# Designing a minibinder for a hemerythrin-like protein

The target is a hemerythrin-like domain-containing protein from Actinomycetes.

Target sequence: MAQSKEEDDVLVLTAEGVAHIMTGSAAGESGNLSVGEVLERDHHRIDGYFETFAQSLSGEGPIDAEAFSTGAAGLRHHIYVEEVLHFPAMKAGGLMGPVFVMLREHGELWDRMDEIAAKLDAGASADEIAAVWKALEDGLEAHNDKEEKILYPAGDDLLTDDLGEEILETLANPDIPEGWTCEMSGRS

Starting binder: MSRKERRERIADLLSRIPDTWDRLVRIIRSGDANSEETIKEIEQLIDDLILLILALPYEIRRLRRR

All structures and binding effects described here are predicted by computation, and none has been measured.

## The charged rim and the hydrophobic center

What happens with D47→T + D48→I? In the binder's second helix, D47 forms a salt bridge with target R104, close to the like-charged E105, and D48 pairs with target K146.

Result: The mutant ranks lower than the parent sequence, the best design so far, which here is the starting binder. It has no reliable pose. Neither replacement is charged, so losing the salt bridges is a plausible cause.

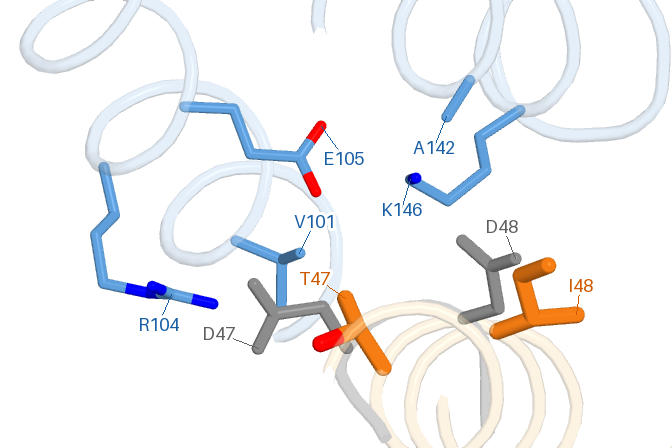
D47→T + D48→I near target R104, E105 and K146, with old side chains in gray, new ones in orange and target residues in blue. In every panel, a dashed line is a polar contact in that particular model; the text follows the consensus of the predictions, so the two can differ.

How does R6→V + L51→E fare? Binder R6, in the first helix, pairs with target D157. L51, in the second, nestles among target P98, V101, M102, K146, I150 and L151.

Result: The pair is predicted to destabilize the complex, and its placement is uncertain. Burying a carboxylate in a mostly nonpolar pocket is probably costly, though the lost R6 charge may contribute.

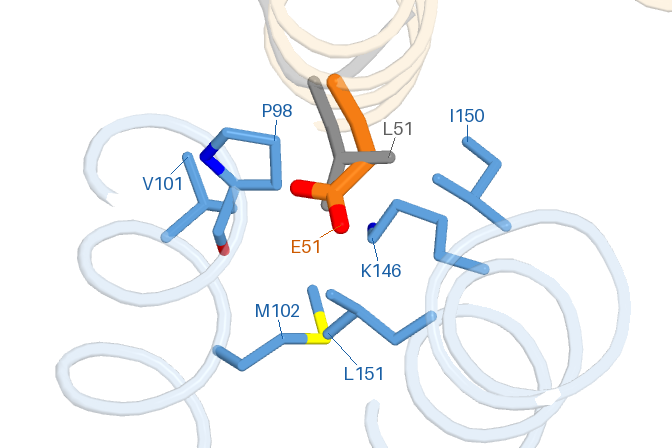
L51→E among target P98, V101, M102, K146, I150 and L151.

Does E37→A matter? This glutamate in the binder's second helix rests against target K134.

Result: The ranking is about the same, and the parent sequence stays. Alanine makes no lasting contact with the target, so the K134 contact appears dispensable.

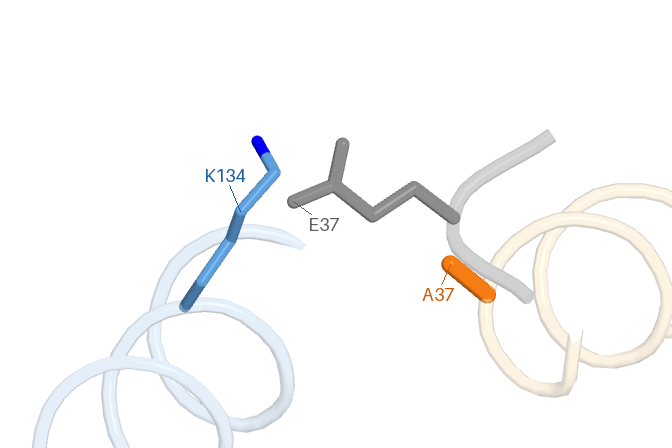
E37→A beside target K134.

## The first helix and the end of the second

What follows from R9→N + Y58→L? Binder R9 leans on target P153. Binder Y58 lies against target G93, L95, A154 and L158 and hydrogen-bonds to D157.

Result: This mutant ranks lower, with no dependable binding geometry. Both side chains become shorter, and leucine cannot make the hydrogen bond, so either replacement could be responsible.

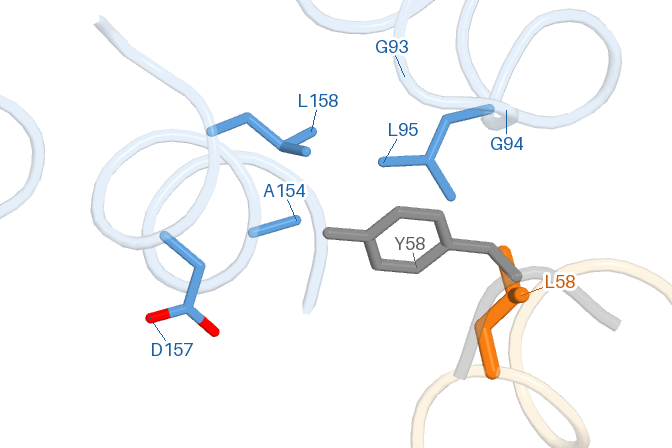
Y58→L near target G93, L95, A154, D157 and L158.

What about R9→K alone, at the binder position touching target P153?

Result: Lysine is predicted to destabilize the complex, leaving the pose unresolved. Positive charge is evidently not enough here. Arginine's broad, flat end may offer a packing surface that lysine lacks.

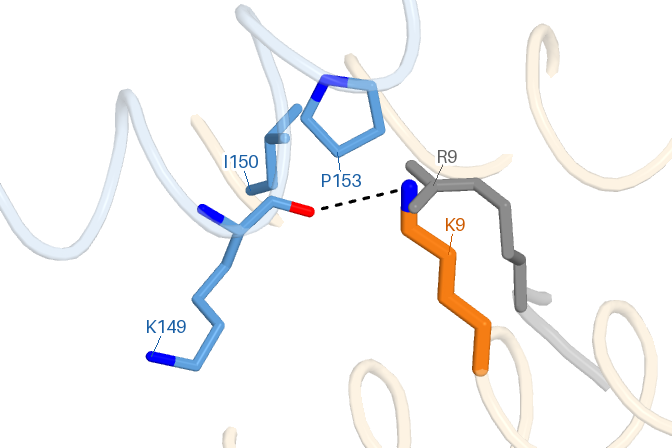
R9→K near target K149, I150 and P153.

What does D12→Y do? This aspartate in the binder's first helix has no stable contact with the target.

Result: The mutant ranks far higher and becomes the parent sequence. Y12 lies against target K149 and I150, probably helping by covering their nonpolar surfaces with its ring. Elsewhere, binder D47 and I50 reach target V101, M1 reaches P153, and D47 is no longer close to E105. Binder R16 and Q44 lose their packing against K149 and A142, respectively.

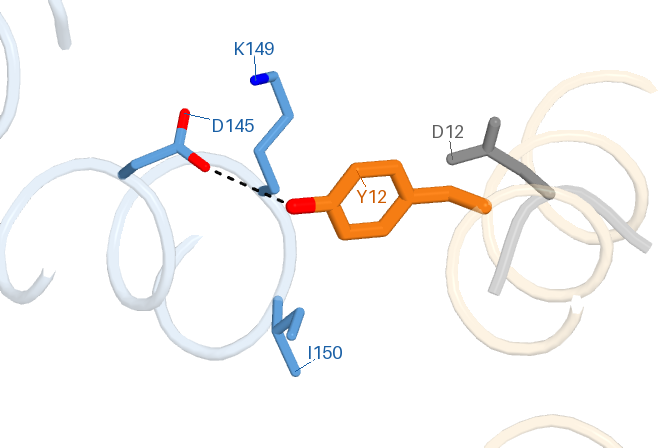
D12→Y near target D145, K149 and I150.

With Y12 in place, how does Y58→L fare alone? Binder Y58 touches target L95, A154 and L158 and hydrogen-bonds to D157.

Result: It is predicted to destabilize the complex greatly, and no trustworthy pose emerges. This parent sequence seems to rely on tyrosine's reach, its hydroxyl or both.

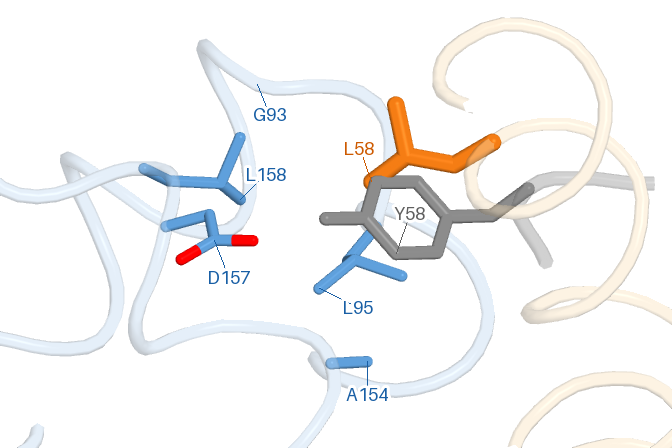
Y58→L with target G93, L95, A154, D157 and L158.

## Along the second helix

What comes of D47→Y + L51→F + L54→F + Y58→E? Binder D47 touches target V101 and pairs with R104, L51 fills the central pocket, L54 meets P98, and Y58 spans L95, A154, D157 and L158.

Result: The combination ranks far lower. Y47 lies against target F100, V101 and R104, while binder E43 takes over the salt bridge. F51 keeps leucine's partners and F54 adds target G97, but E58 retains only L95. Placing a carboxylate by a nonpolar patch and the acidic D157 may be the main cost, although no replacement is isolated here.

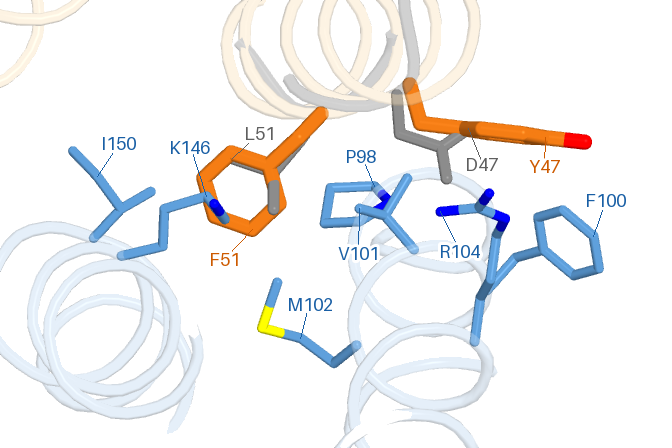
L51→F and D47→Y with target P98, F100, V101, M102, R104, K146 and I150.

How does L51→F + Y58→L compare? Binder L51 sits between target P98, V101, M102, K146 and I150, and Y58 covers the patch around L95 and A154.

Result: A large destabilization is predicted. F51 preserves the pocket contacts, whereas L58 touches target L95 but loses A154, L158 and the D157 hydrogen bond. Since Y58→L alone also ranks far lower, it is the likelier cause.

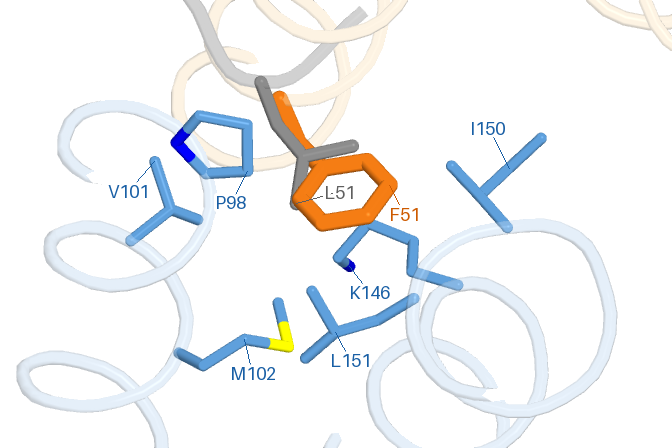
L51→F among target P98, V101, M102, K146, I150 and L151.

What is the effect of R9→K + D47→R + L51→F + L54→I? The original binder residues meet target P153, V101 and R104, the central pocket, and P98, respectively.

Result: The mutant ranks far lower and cannot be placed reliably. R47 would face the positive target R104, and R9→K was unfavorable in the starting binder. Either could contribute.

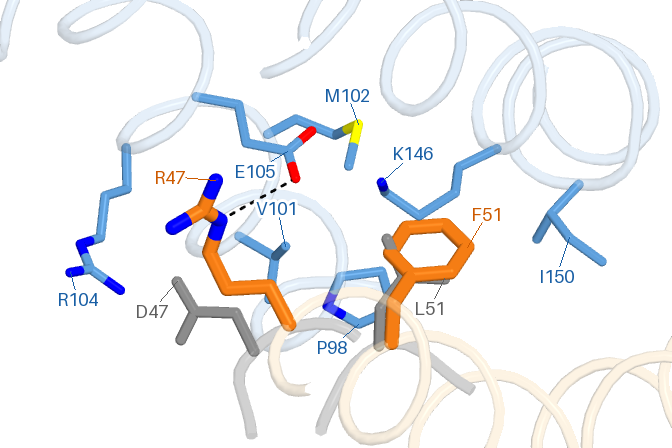
L51→F and D47→R near target P98, V101, M102, R104, E105, K146 and I150.

What happens with A55→V? Binder A55 only grazes target L95, P98 and I150.

Result: This small addition is predicted to destabilize the complex sharply. V55 presses against target P98 and I150, but binder Y12 loses I150, I50 loses V101 and M1 loses P153. With these neighbors, the branched side chain may push the binder out of its preferred seating.

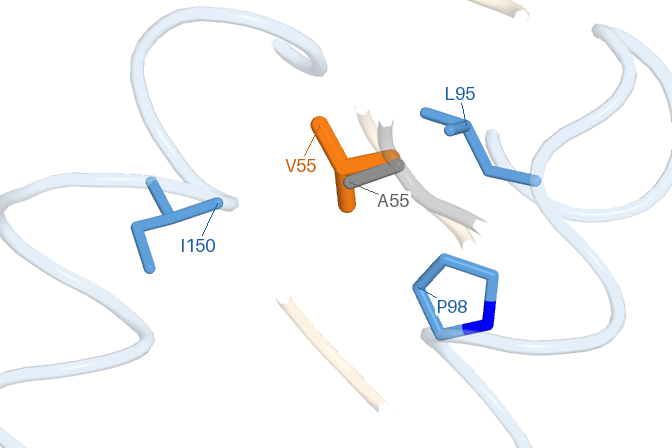
A55→V beside target L95, P98 and I150.

## The N-terminus and the pocket's surroundings

How does M1→Y + L52→M perform? The binder's N-terminal M1 touches target P153, and L52 just brushes I150.

Result: It ranks lower. Y1 keeps target P153 and adds D157, including a backbone hydrogen bond, and M52 settles against I150. Meanwhile, binder Y58 loses A154 and D47 comes close to E105 again. Those shifts might offset the gains, but the contacts give no clear explanation.

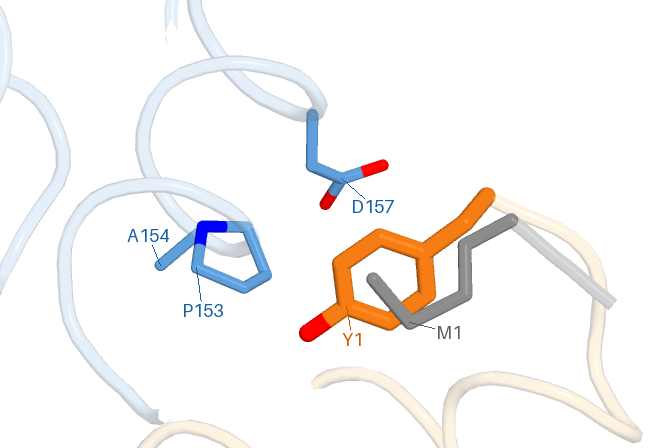
M1→Y near target P153, A154 and D157.

What about Q44→A + L54→T? Binder Q44 hydrogen-bonds to target E105, and L54 rests on P98.

Result: Predicted stability is essentially unchanged, so the parent sequence is retained. A44 has no lasting contact, T54 touches target G97 instead of P98, and binder M1 leaves P153. Neither original side chain seems essential, unless the two effects cancel.

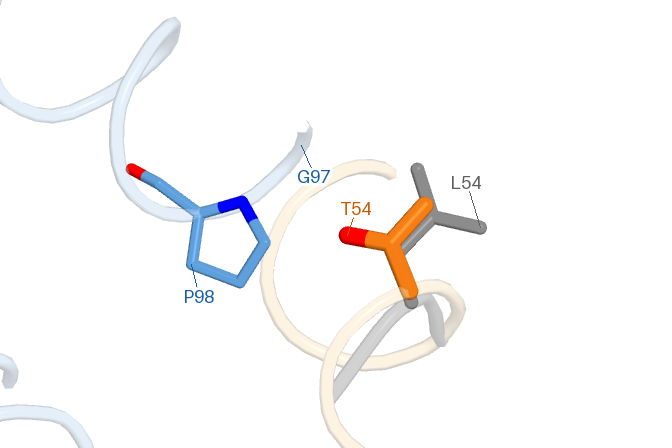
L54→T beside target G97 and P98.

What does L51→F do by itself, in the pocket lined by target P98, V101, M102, K146 and I150?

Result: The mutant ranks level with the parent sequence and is not carried forward. F51 touches the same residues, while binder Y58 loses target A154 and L158. The pocket apparently accepts either hydrophobic side chain, which supports attributing the drop with L51→F + Y58→L to position 58.

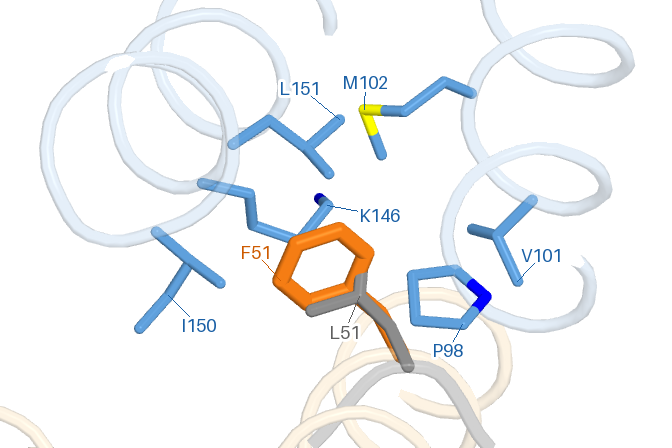
L51→F with target P98, V101, M102, K146, I150 and L151.

How does S2→K + P18→A + L51→F + L54→G fare? Binder S2 and P18 have no persistent target contacts, L51 occupies the pocket, and L54 touches target P98.

Result: Together they are predicted to stabilize the complex, and all four enter the parent sequence. K2 and A18 stay off the target, F51 keeps the pocket contacts, and M1 loses P153. G54 only skims target G94, L95 and P98. Glycine may make room beside the larger F51, and replacing proline may steady the first helix, but the credit cannot be assigned.

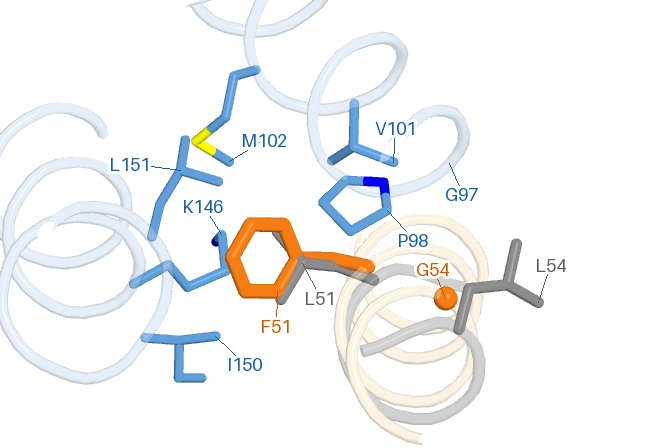
L51→F and L54→G near target G97, P98, V101, M102, K146, I150 and L151.

What does A55→V do in this parent sequence? Binder A55 still lies just within reach of target L95, P98 and I150.

Result: The ranking hardly moves, and alanine stays. V55 now rests against these residues, and binder F51 reaches target L151. The earlier penalty is gone, perhaps because G54 leaves space for the helix to accommodate valine.

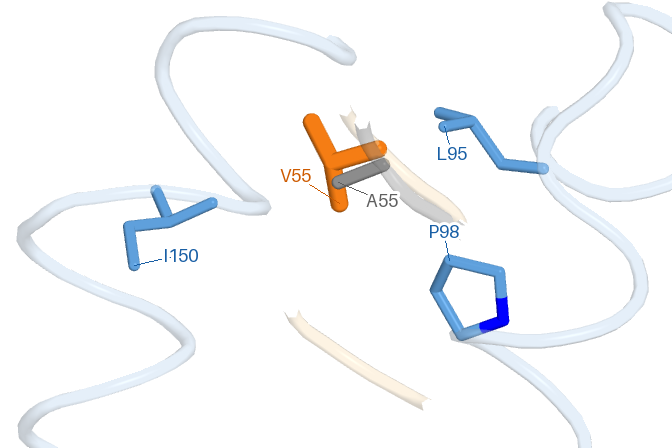
A55→V with target L95, P98 and I150.

## The A154 patch and the outer edge

What follows from R9→F + Y58→L? Binder R9 touches target P153 and now pairs with D157. Y58 contacts target L95, A154 and L158, without its earlier hydrogen bond to D157.

Result: The mutant ranks higher and becomes the parent sequence. F9 lies against target I150 and A154, while L58 keeps L95 and L158. Binder R62 hydrogen-bonds to the A154 backbone and F51 reaches L151, although the R6 and R9 salt bridges to D157 disappear.

Every earlier mutant with L58 ranked lower. Here F9 may compensate by covering A154, and tyrosine may already matter less without its hydrogen bond. Neither replacement is tested alone in this background.

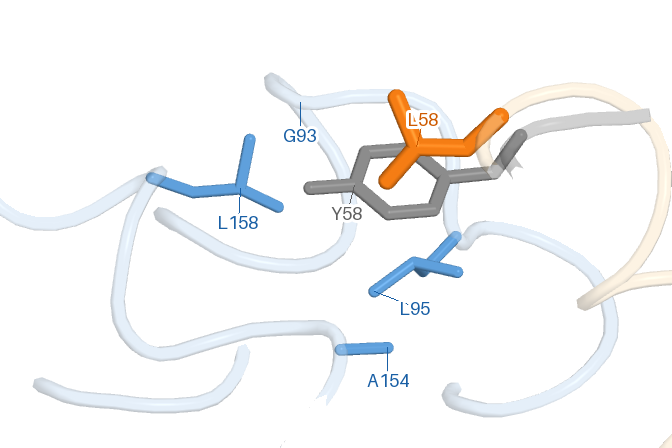
Y58→L near target G93, L95, A154 and L158, with the old binder superimposed on the new pose.

Does E37→A matter here? Binder E37 now has no regular partner on the target.

Result: No appreciable change in stability is predicted, and E37 is kept. Alanine also makes no contact, consistent with a position outside the interface.

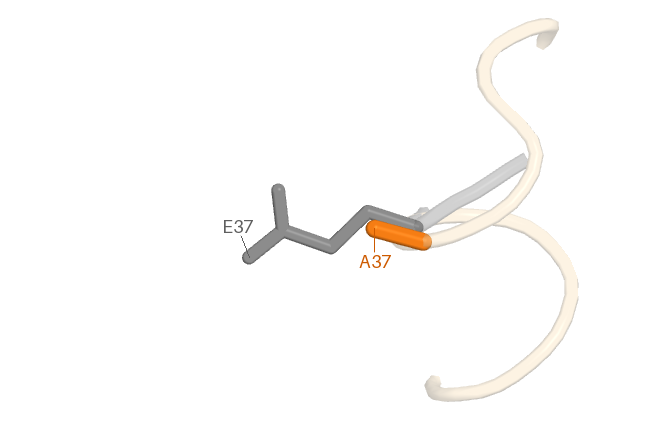
E37→A, with no target residue close enough to be drawn.

## What this target wants from a binder

The best design carries S2→K + R9→F + D12→Y + P18→A + L51→F + L54→G + Y58→L. It ranks far higher than the starting binder, and its interface is predicted with confidence.

Final binder: MKRKERREFIAYLLSRIADTWDRLVRIIRSGDANSEETIKEIEQLIDDLIFLIGALPLEIRRLRRR

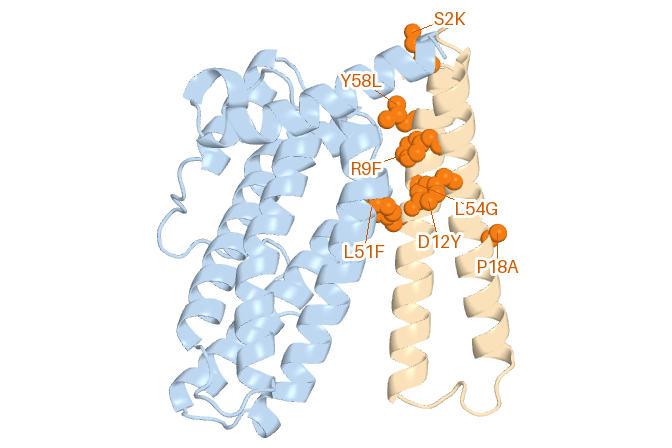
The whole final complex, with the target in pale blue, the binder in pale orange and side chains that differ from the start as orange spheres.

The predictions favor a hydrophobic center: leucine or phenylalanine at binder position 51, in the pocket between target P98, V101, M102 and I150, with I50 alongside. They also favor covering target I150 from the first helix with F9, Y12 and L13. Tyrosine at 12 is the clearest single gain.

At the rim, the best design keeps acidic D47 and D48 opposite target R104 and K146, and pairs binder R16 with target D145. Position 58 needs to cover target L95 and L158. Tyrosine is preferred there in the earlier backgrounds, while leucine is favored only together with F9, in a pose where R62 bonds to the target backbone. Binder position 54 can be small, and E37 appears dispensable.

The predictions argue against lysine at binder position 9 and valine at 55 while L54 remains. Less certainly, because they come with other replacements, they disfavor glutamate at 51 or 58, arginine at 47 and removing both rim aspartates. Added contacts alone do not ensure a higher rank, and a replacement's predicted value depends on its neighbors.